The target was a pyridoxamine 5'-phosphate oxidase family protein from Actinomycetota.

Target sequence: MTQPEAGEELLESVDHAASLRLLAATDVGRMAVVVDGRPVIVVLNHLLEGEHVLFRTRADALLSRLTDEGHAVHAVYEVDSAFSPGRSGWSVIASGTLHRETDGARVARARDTIEAWAHGERDTVLRLEIDDLTGRRVGPL

Starting binder sequence: SAVLTRLVVVARQIFKTLGLPEEEFEKLFNELEKLEDKSDEEIQKILNIFEGILEIAKEIRRQQ

This is the structural model for those sequences.
């Protein structure tokens, strides 16, 4: 007689579409970039639009400086469920290229939708072009 | 599908608005993902219901 192990849901991949849906359903995450060979983490609010992740940041912030003058930087962005005490949860990691968003409609939408820490100030809208999207989850059956 | 994505977004907004546990959202998310094979019309009917629930949730929150 064989029984499945109680409470076991193995660490699972979340497919691309489901990962995008989880990313769309969140509004805050952690972005990692490398500056002078060292990792830096910045907490950001985001908006998923299609397969582009939009962000707002202060004009004088690190990410604004790194993307100035049309420069792009490799970035990794992570969102998660803040894992429960039972260790169920999910995480989604998007990696790709971060650069300034220059499309007027997307800029306007980002400014309308993403919570801003500096209301009414000019700020920078950034876009992450996703090259790779990895979702994972853990939970009981 | 764009409709299923919207449904998941609204579902999470309901949970956040009402302060419901993340573990319960995860259970709902797993059920909603099973709808991927349904037509957009079928999913839209569910979304309409969830959007109504969200409006009620917002009203409950405003009164608190």
């Amino acid at each position: 007689m064989t029984q499945p192990e109680a409470g076991e849901e193995l660490l699972e991949s979340v497919d691309h579409a489901a990962s995008l849906r989880l990313l769309a359903a969140t509004d805050v995450g952690r972005m990692a970039v490398v500056v002078d060979g060292r990792p830096v983490i910045v907490v950001l609010n985001h908006l998923l639009e299609g397969e582009h992740v939009l962000f707002r940041t202060r004009a004088d912030a690190l990410l604004s400086r790194l993307t100035d003058e049309g420069h792009a930087v490799h970035a990794v962005y992570e969102v998660d469920s803040a894992f429960s005490p039972g260790r169920s949860g999910w995480s989604v990691i998007a990696s790709g290229t971060l650069h300034r968003e220059t499309d007027g409609a997307r800029v306007a939408r980002a400014r309308d939708t993403i919570e801003a820490w500096a209301h009414g100030e000019r700020d920078t809208v950034l876009r992450l072009e996703i090259d790779d999207l990895t979702g994972r989850r853990v939970g009981p059956l | 599908s764009a409709v299923l994505t919207r449904l998941v977004v609204v579902a999470r907004q309901i949970f956040k608005t009402l302060g419901l546990p993340e573990e319960e959202f995860e259970k709902l998310f797993n059920e909603l993902e099973k709808l991927e094979d349904k037509s957009d019309e079928e999913i839209q009917k569910i979304l309409n219901i969830f959007e109504g629930i969200l409006e009620i949730a917002k009203e409950i929150r405003r009164q608190q």

Every structure and binding effect described here was computed, not measured.

The first step was S1I/E22R/E33K. On the binder, S1 grazed target R21, E22 lay against target S81 and hydrogen-bonded to W90, and E33 touched target A18 and formed a salt bridge with R21. Honestly, the mutant looked like a step backward in the prediction, and the starting design remained the template. No reliable pose emerged, possibly because K33 put a positive charge beside the target's arginine.

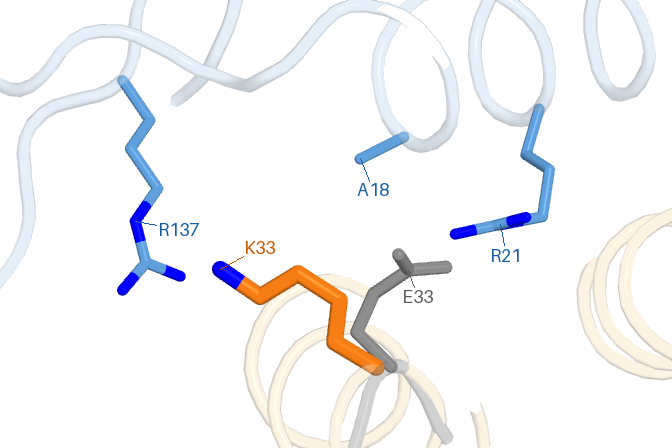
E33K is overlaid on the starting pose near target A18, R21 and R137, with the old side chain gray, the new one orange and target residues blue. Each close-up shows one of several predicted models, with close polar atoms joined by dashes; a bond that most other predictions lack is treated as absent in the text.

Next, N30Y replaced a helix 2 asparagine that hydrogen-bonded to target R137. The edit was expected to improve binding and entered the template. The tyrosine rested against that same arginine, suggesting that a broad ring made a better partner for it than a small amide.

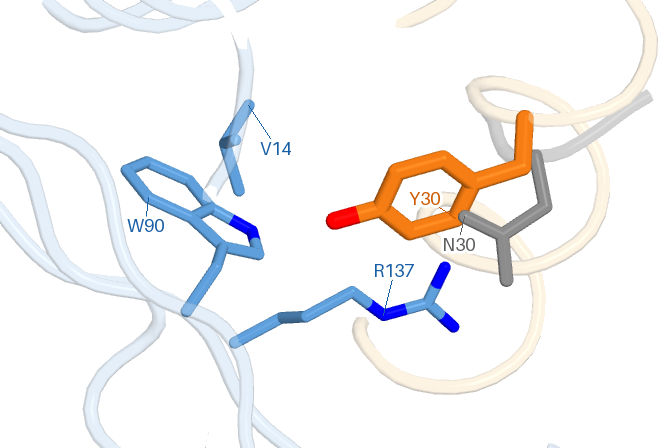
N30Y is shown with target V14, W90 and R137.

K27I/F29Y/Y30E changed three helix 2 residues: K27 had no lasting contact, F29 sat on target A18 and L22, and Y30 leaned on target R137. Predicted engagement of the target waned sharply, and the template was kept. The variant could not be placed with confidence. Adding a hydroxyl at a nonpolar patch and removing the ring at 30 were both plausible costs.

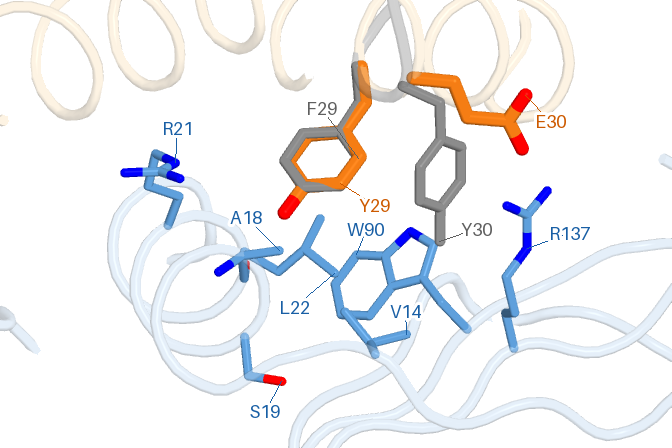
F29Y/Y30E is overlaid on the template's pose near target A18, L22 and R137.

E26W replaced a helix 2 glutamate that hydrogen-bonded to target S88 and touched G89 and W90. Introducing it left predicted affinity about the same, so it was not adopted. The tryptophan reached target L22, A25, T26 and W90, but binder V8 lost target R21 and binder R12 lost target A25. The gains on helix 2 may have been offset by these losses on helix 1.

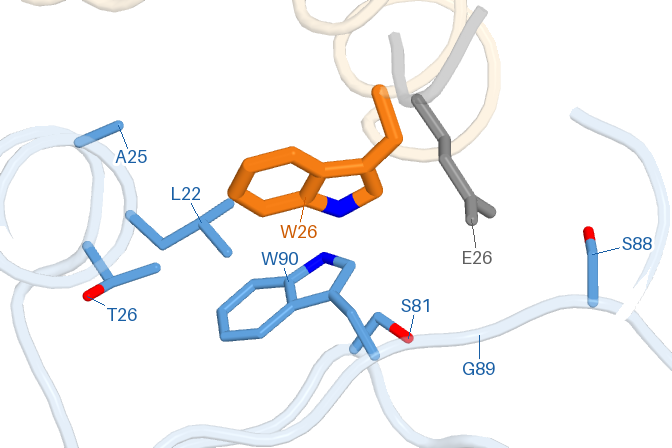
E26W is shown with target L22, A25, T26, S88 and W90.

G19D/E26W/Y30N combined that edit near target S88 and W90 with a change to a loop glycine lacking steady contacts, and reverted the tyrosine on target R137. For this variant, the interface was predicted to bind far better, and it became the template. W26 now lay against target L22, W90 and R137, while neither D19 nor N30 held a contact. Binder R12 also reached target W90, and binder E23 traded a salt bridge with target R87 for a hydrogen bond to target S88. Removing the tyrosine may have made room for the tryptophan beside R137, although a contribution from G19D could not be excluded.

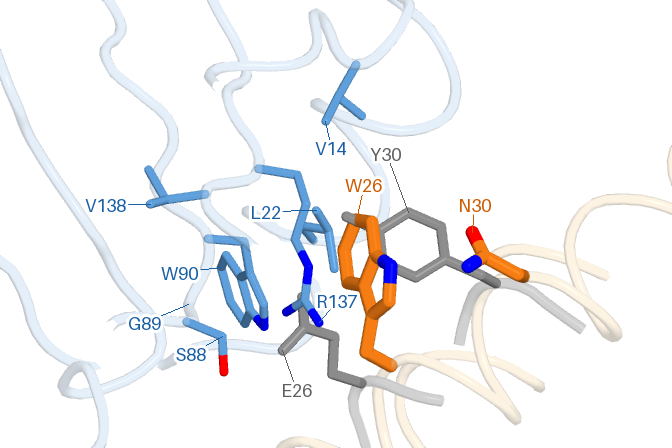
E26W/Y30N is shown with target L22, S88, W90 and R137.

I53K altered a helix 3 residue with no persistent target contact. Modelled binding was essentially unaffected, and the template stood. The lysine found no partner either, consistent with a position outside the interface.

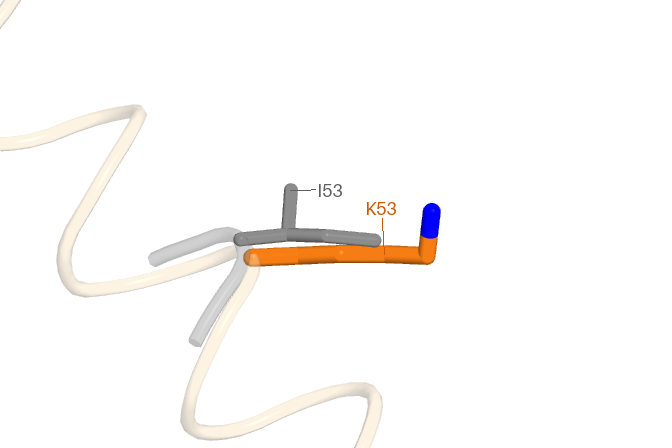
I53K is shown with no target residue close enough to draw.

In L4K/E22I/F29L, the original side chains touched target R21, target S81, and target A18 and L22, respectively. Frankly, the mutant looked like a large predicted setback and was dropped. It had no dependable pose. K4 may have been repelled by the target's arginine, and leucine may have covered the nonpolar patch less fully than phenylalanine.

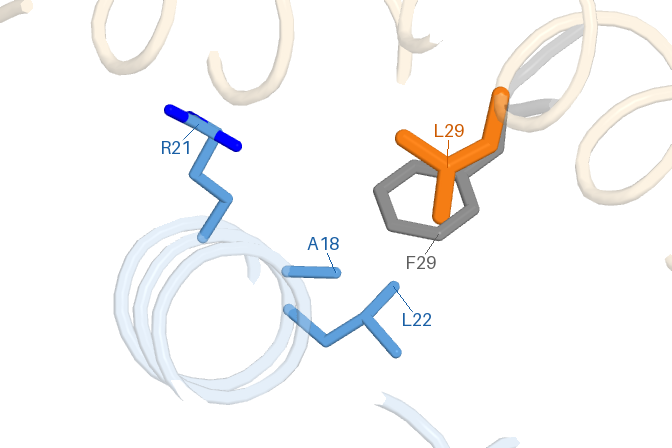
F29L is overlaid on the template's pose near target A18, R21 and L22.

W26D exchanged the tryptophan lying among target L22, W90 and R137 for aspartate. It was expected to weaken binding greatly, so W26 stayed. D26 touched only target W90, and binder E23 lost its polar links to target S88 and R137. Several polar contacts of the starting design returned without making up the difference. This single edit showed how much the template relied on W26, probably because its large ring spanned surfaces that a short acid could not.

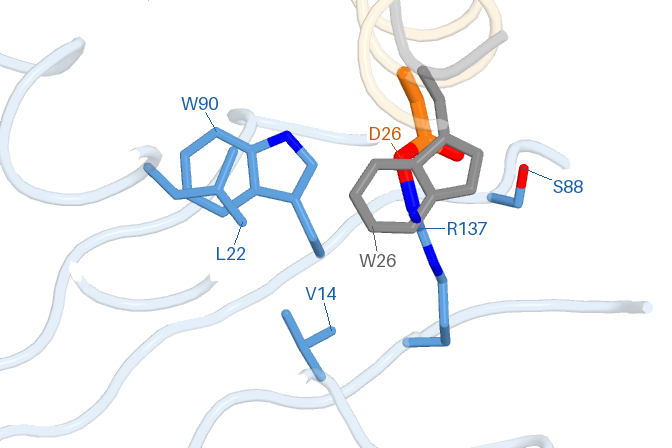
W26D is shown with target L22, S88, W90 and R137.

I53K/E55P/R61K changed three helix 3 residues, none in steady contact with the target. Predicted engagement intensified, and all three edits passed into the template. The new residues also stayed clear of the target, so contacts did not explain the gain. I53K alone had been neutral, which pointed to the other edits or the combination, even though proline usually disrupts a helix.

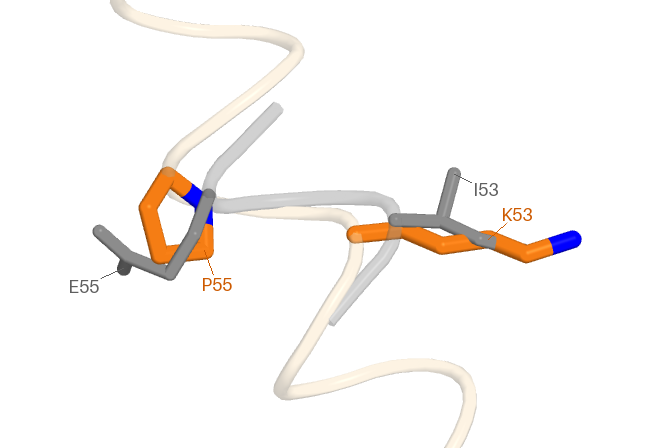
I53K/E55P is shown with no target residue within drawing distance.

The next step was L4F/V9A/F29T. Binder L4 had rested on target R21, binder V9 on target A24 and A25, and binder F29 on target A18 and L22. Introducing these edits greatly decreased computed affinity, and none was retained. No trustworthy pose resulted. Shrinking two nonpolar side chains probably left the target helix poorly covered, though the bulkier F4 could also have interfered.

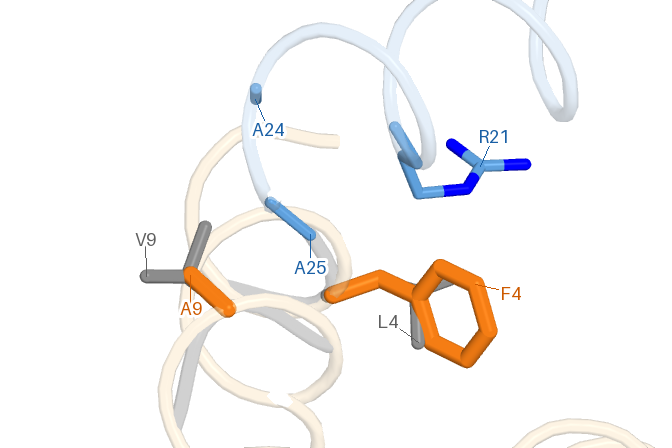
L4F/V9A is overlaid on the template's pose near target R21, A24 and A25.

E23Q/E33R/E36D edited the glutamate that hydrogen-bonded to target S88 and the two that formed salt bridges with target R21. For this variant, the modelled interface bound far worse, leaving the template unchanged. Its placement was uncertain. Charge reversal at 33 was a likely contributor, as in the first step, despite the acidic target D15 nearby.

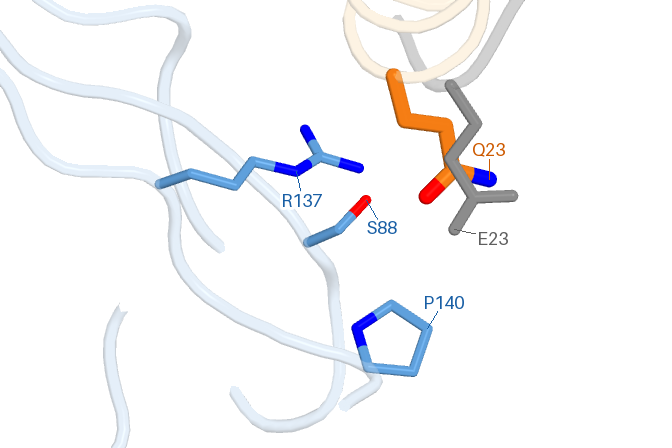
E23Q is overlaid on the template's pose near target S88, R137 and P140.

E22N/F25W/F29Y involved the glutamate on target S81 and both phenylalanines on target L22, the second of which also touched target A18. Predicted binding suffered badly, and the edits were set aside. The binder shifted: N22 held no contact, W25 hydrogen-bonded to the backbone of target A25, and Y29 met target R21, L22 and A25. Binder W26 lost target L22, suggesting that the larger, more polar rings had disturbed the aromatic cluster.

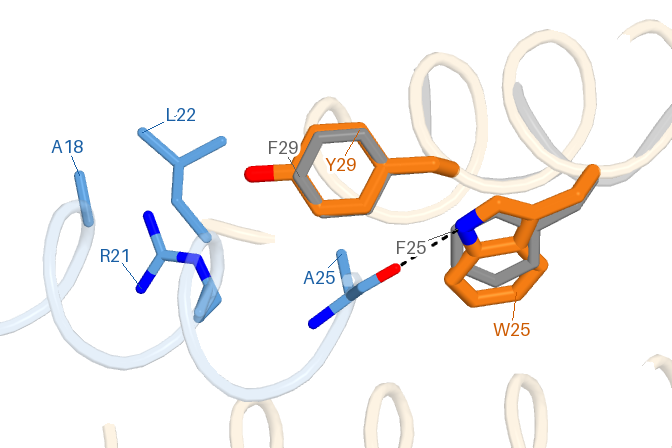
F25W/F29Y is shown near target A18, R21, L22 and A25, with the old binder overlaid on the new pose.

L4E/F29P/E36L replaced the leucine against target R21, the ring on target A18 and L22, and a glutamate paired with target R21. Honestly, the mutant looked like a long step backward in the prediction and went no further. No convincing pose was found. Proline may have distorted helix 2, compounding the removal of a ring and a salt bridge.

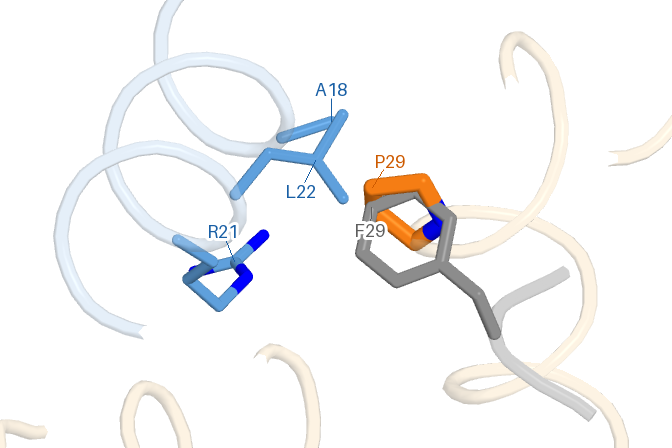
F29P is overlaid on the template's pose near target A18, R21 and L22.

E23D/F29L/E33D shortened three side chains, which had contacted target S88, target A18 and L22, and target A18 and R21, respectively. The set was expected to weaken binding severely and was not kept. In a shifted pose, D33 still paired with target R21, but D23 had no steady partner and L29 only brushed target L22 and A25. Preserving charge and nonpolar character was apparently insufficient without the original reach and shape.

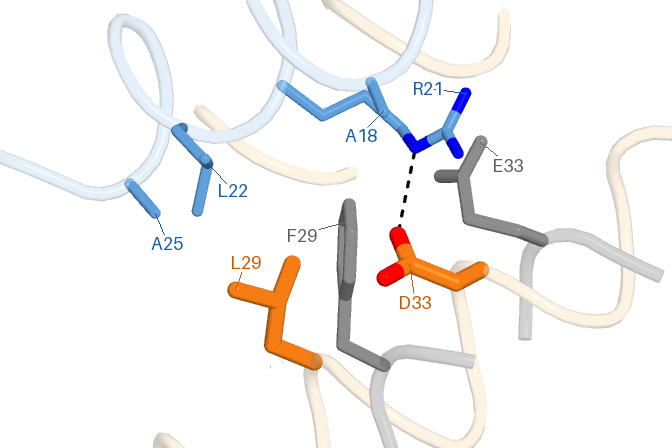
F29L/E33D is shown with target A18, R21, L22 and A25.

In S1A/L4F/V9A, the old serine had skimmed target R21, the leucine had pressed against it, and the valine had covered target A24 and A25. Computed engagement fell steeply, and the template held. The variant lacked a reliable pose. L4F/V9A had now appeared in a large loss with F29 intact, suggesting that side-chain size on helix 1 mattered too, although neither edit was tested alone.

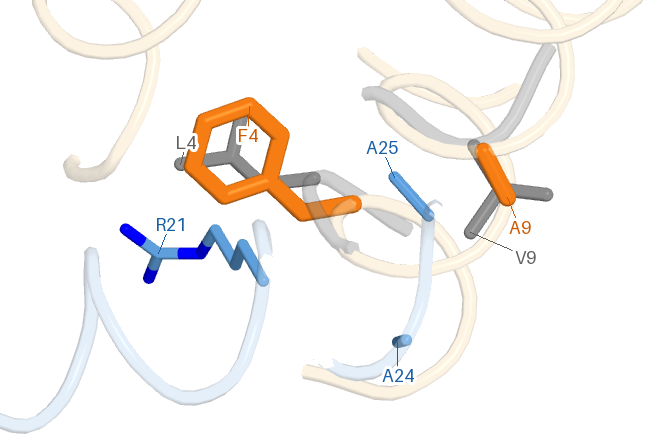
L4F/V9A is shown with target R21, A24 and A25.

T5G/E33M/E36Q changed three neighbors of target R21: a threonine that touched it and both glutamates that paired with it. Introducing the edits sharply decreased predicted affinity, so they were discarded. The binder could not be positioned with any certainty. Neutral side chains could not supply the salt bridges, and glycine may also have loosened helix 1.

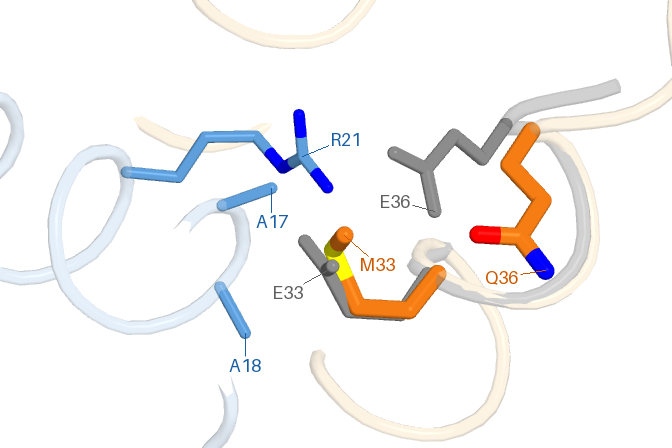
E33M/E36Q is overlaid on the template's pose near target A17, A18 and R21.

T5F changed only that helix 1 threonine beside target R21. For this variant, the interface was predicted to bind far worse, and T5 remained. The phenylalanine reached target L20, A24 and L48, but the binder moved, with its V9 leaving target A24 and A25 and its R12 leaving target W90. The ring seemed to gain its own contacts at the expense of the wider fit.

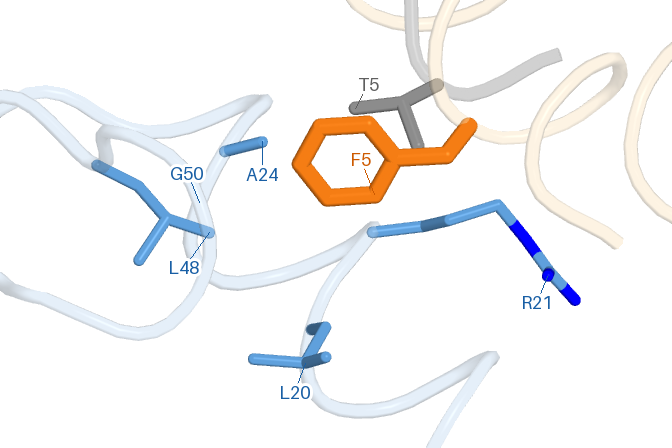
T5F is shown with target L20, R21, A24 and L48.

L4M/V8I/E36A swapped two nonpolar residues resting on target R21 and a glutamate salt-bridged to it. Here modelled binding suffered, and the template was retained. M4 and I8 both kept their contact with the arginine, whereas A36 hardly reached it. The missing salt bridge was the simplest explanation, though the edits were not separated.

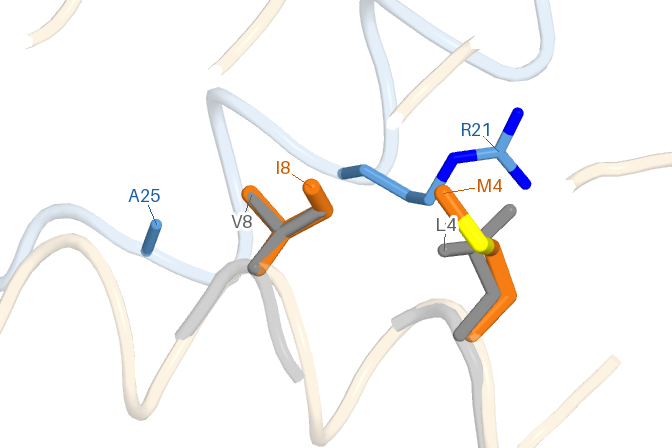
L4M/V8I is shown with target R21 and A25.

V9L/F25K/E36Y replaced the valine on target A24 and A25, a phenylalanine on target L22, and the same glutamate beside target R21. In the prediction, the mutant looked like a major step backward and was not adopted. It gave no credible pose. Crowding at 9, a charge against the target's leucine and the loss of a salt bridge could each have contributed.

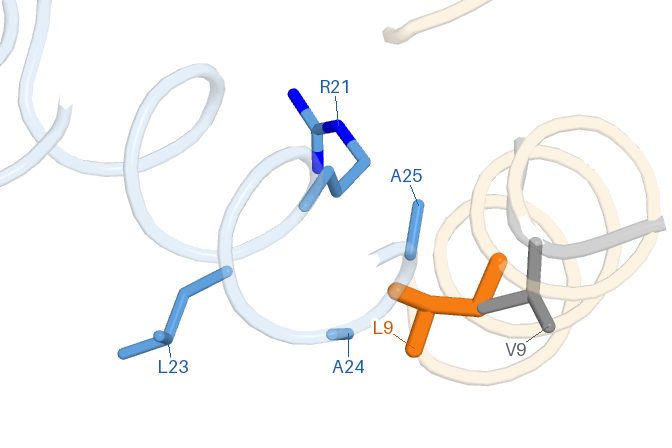
V9L is overlaid on the template's pose near target R21, L23, A24 and A25.

The best design overall carried G19D/E26W/I53K/E55P/R61K. It had a confidently modelled interface and was predicted to bind far better than the start.

Final binder sequence: SAVLTRLVVVARQIFKTLDLPEEEFWKLFNELEKLEDKSDEEIQKILNIFEGKLPIAKEIKRQQ

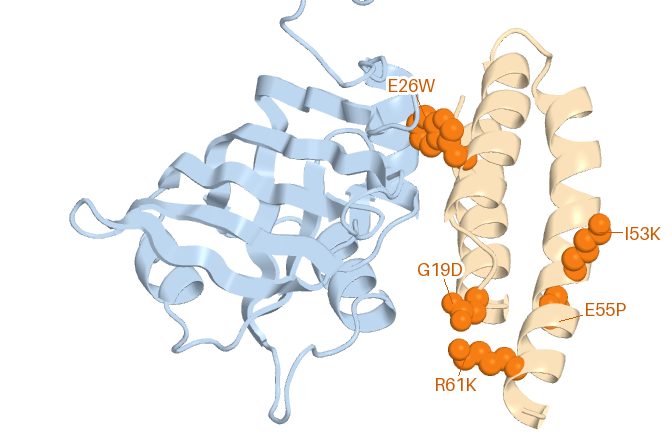
The whole final complex is shown with the target pale blue, the binder pale orange and side chains that differ from the start as orange spheres.

The predictions favored a binder that gathered aromatic rings around target L22 and surrounded target R21. On binder helix 2, that meant phenylalanines at 25 and 29 and a tryptophan at 26 that also reached target W90 and R137. The tryptophan paid off alongside binder D19 and N30, but not alongside G19 and Y30. Glutamates at binder 33 and 36 supplied salt bridges to target R21, while those at 22 and 23 met target S81 and S88. On binder helix 1, the modest side chains of L4, T5 and V8 lay along target R21, binder V9 covered target A24 and A25, and binder R12 touched target A25 and W90.

The clearest things to avoid, each isolated by a single edit, were a bulky ring at binder position 5 and a short acid at 26. Evidence from combined edits also weighed against replacing F25 or F29, resizing L4 and V9, and neutralizing, shortening or reversing the charges at 33 and 36. Helix 3 tolerated change and yielded a predicted gain without any steady contact with the target.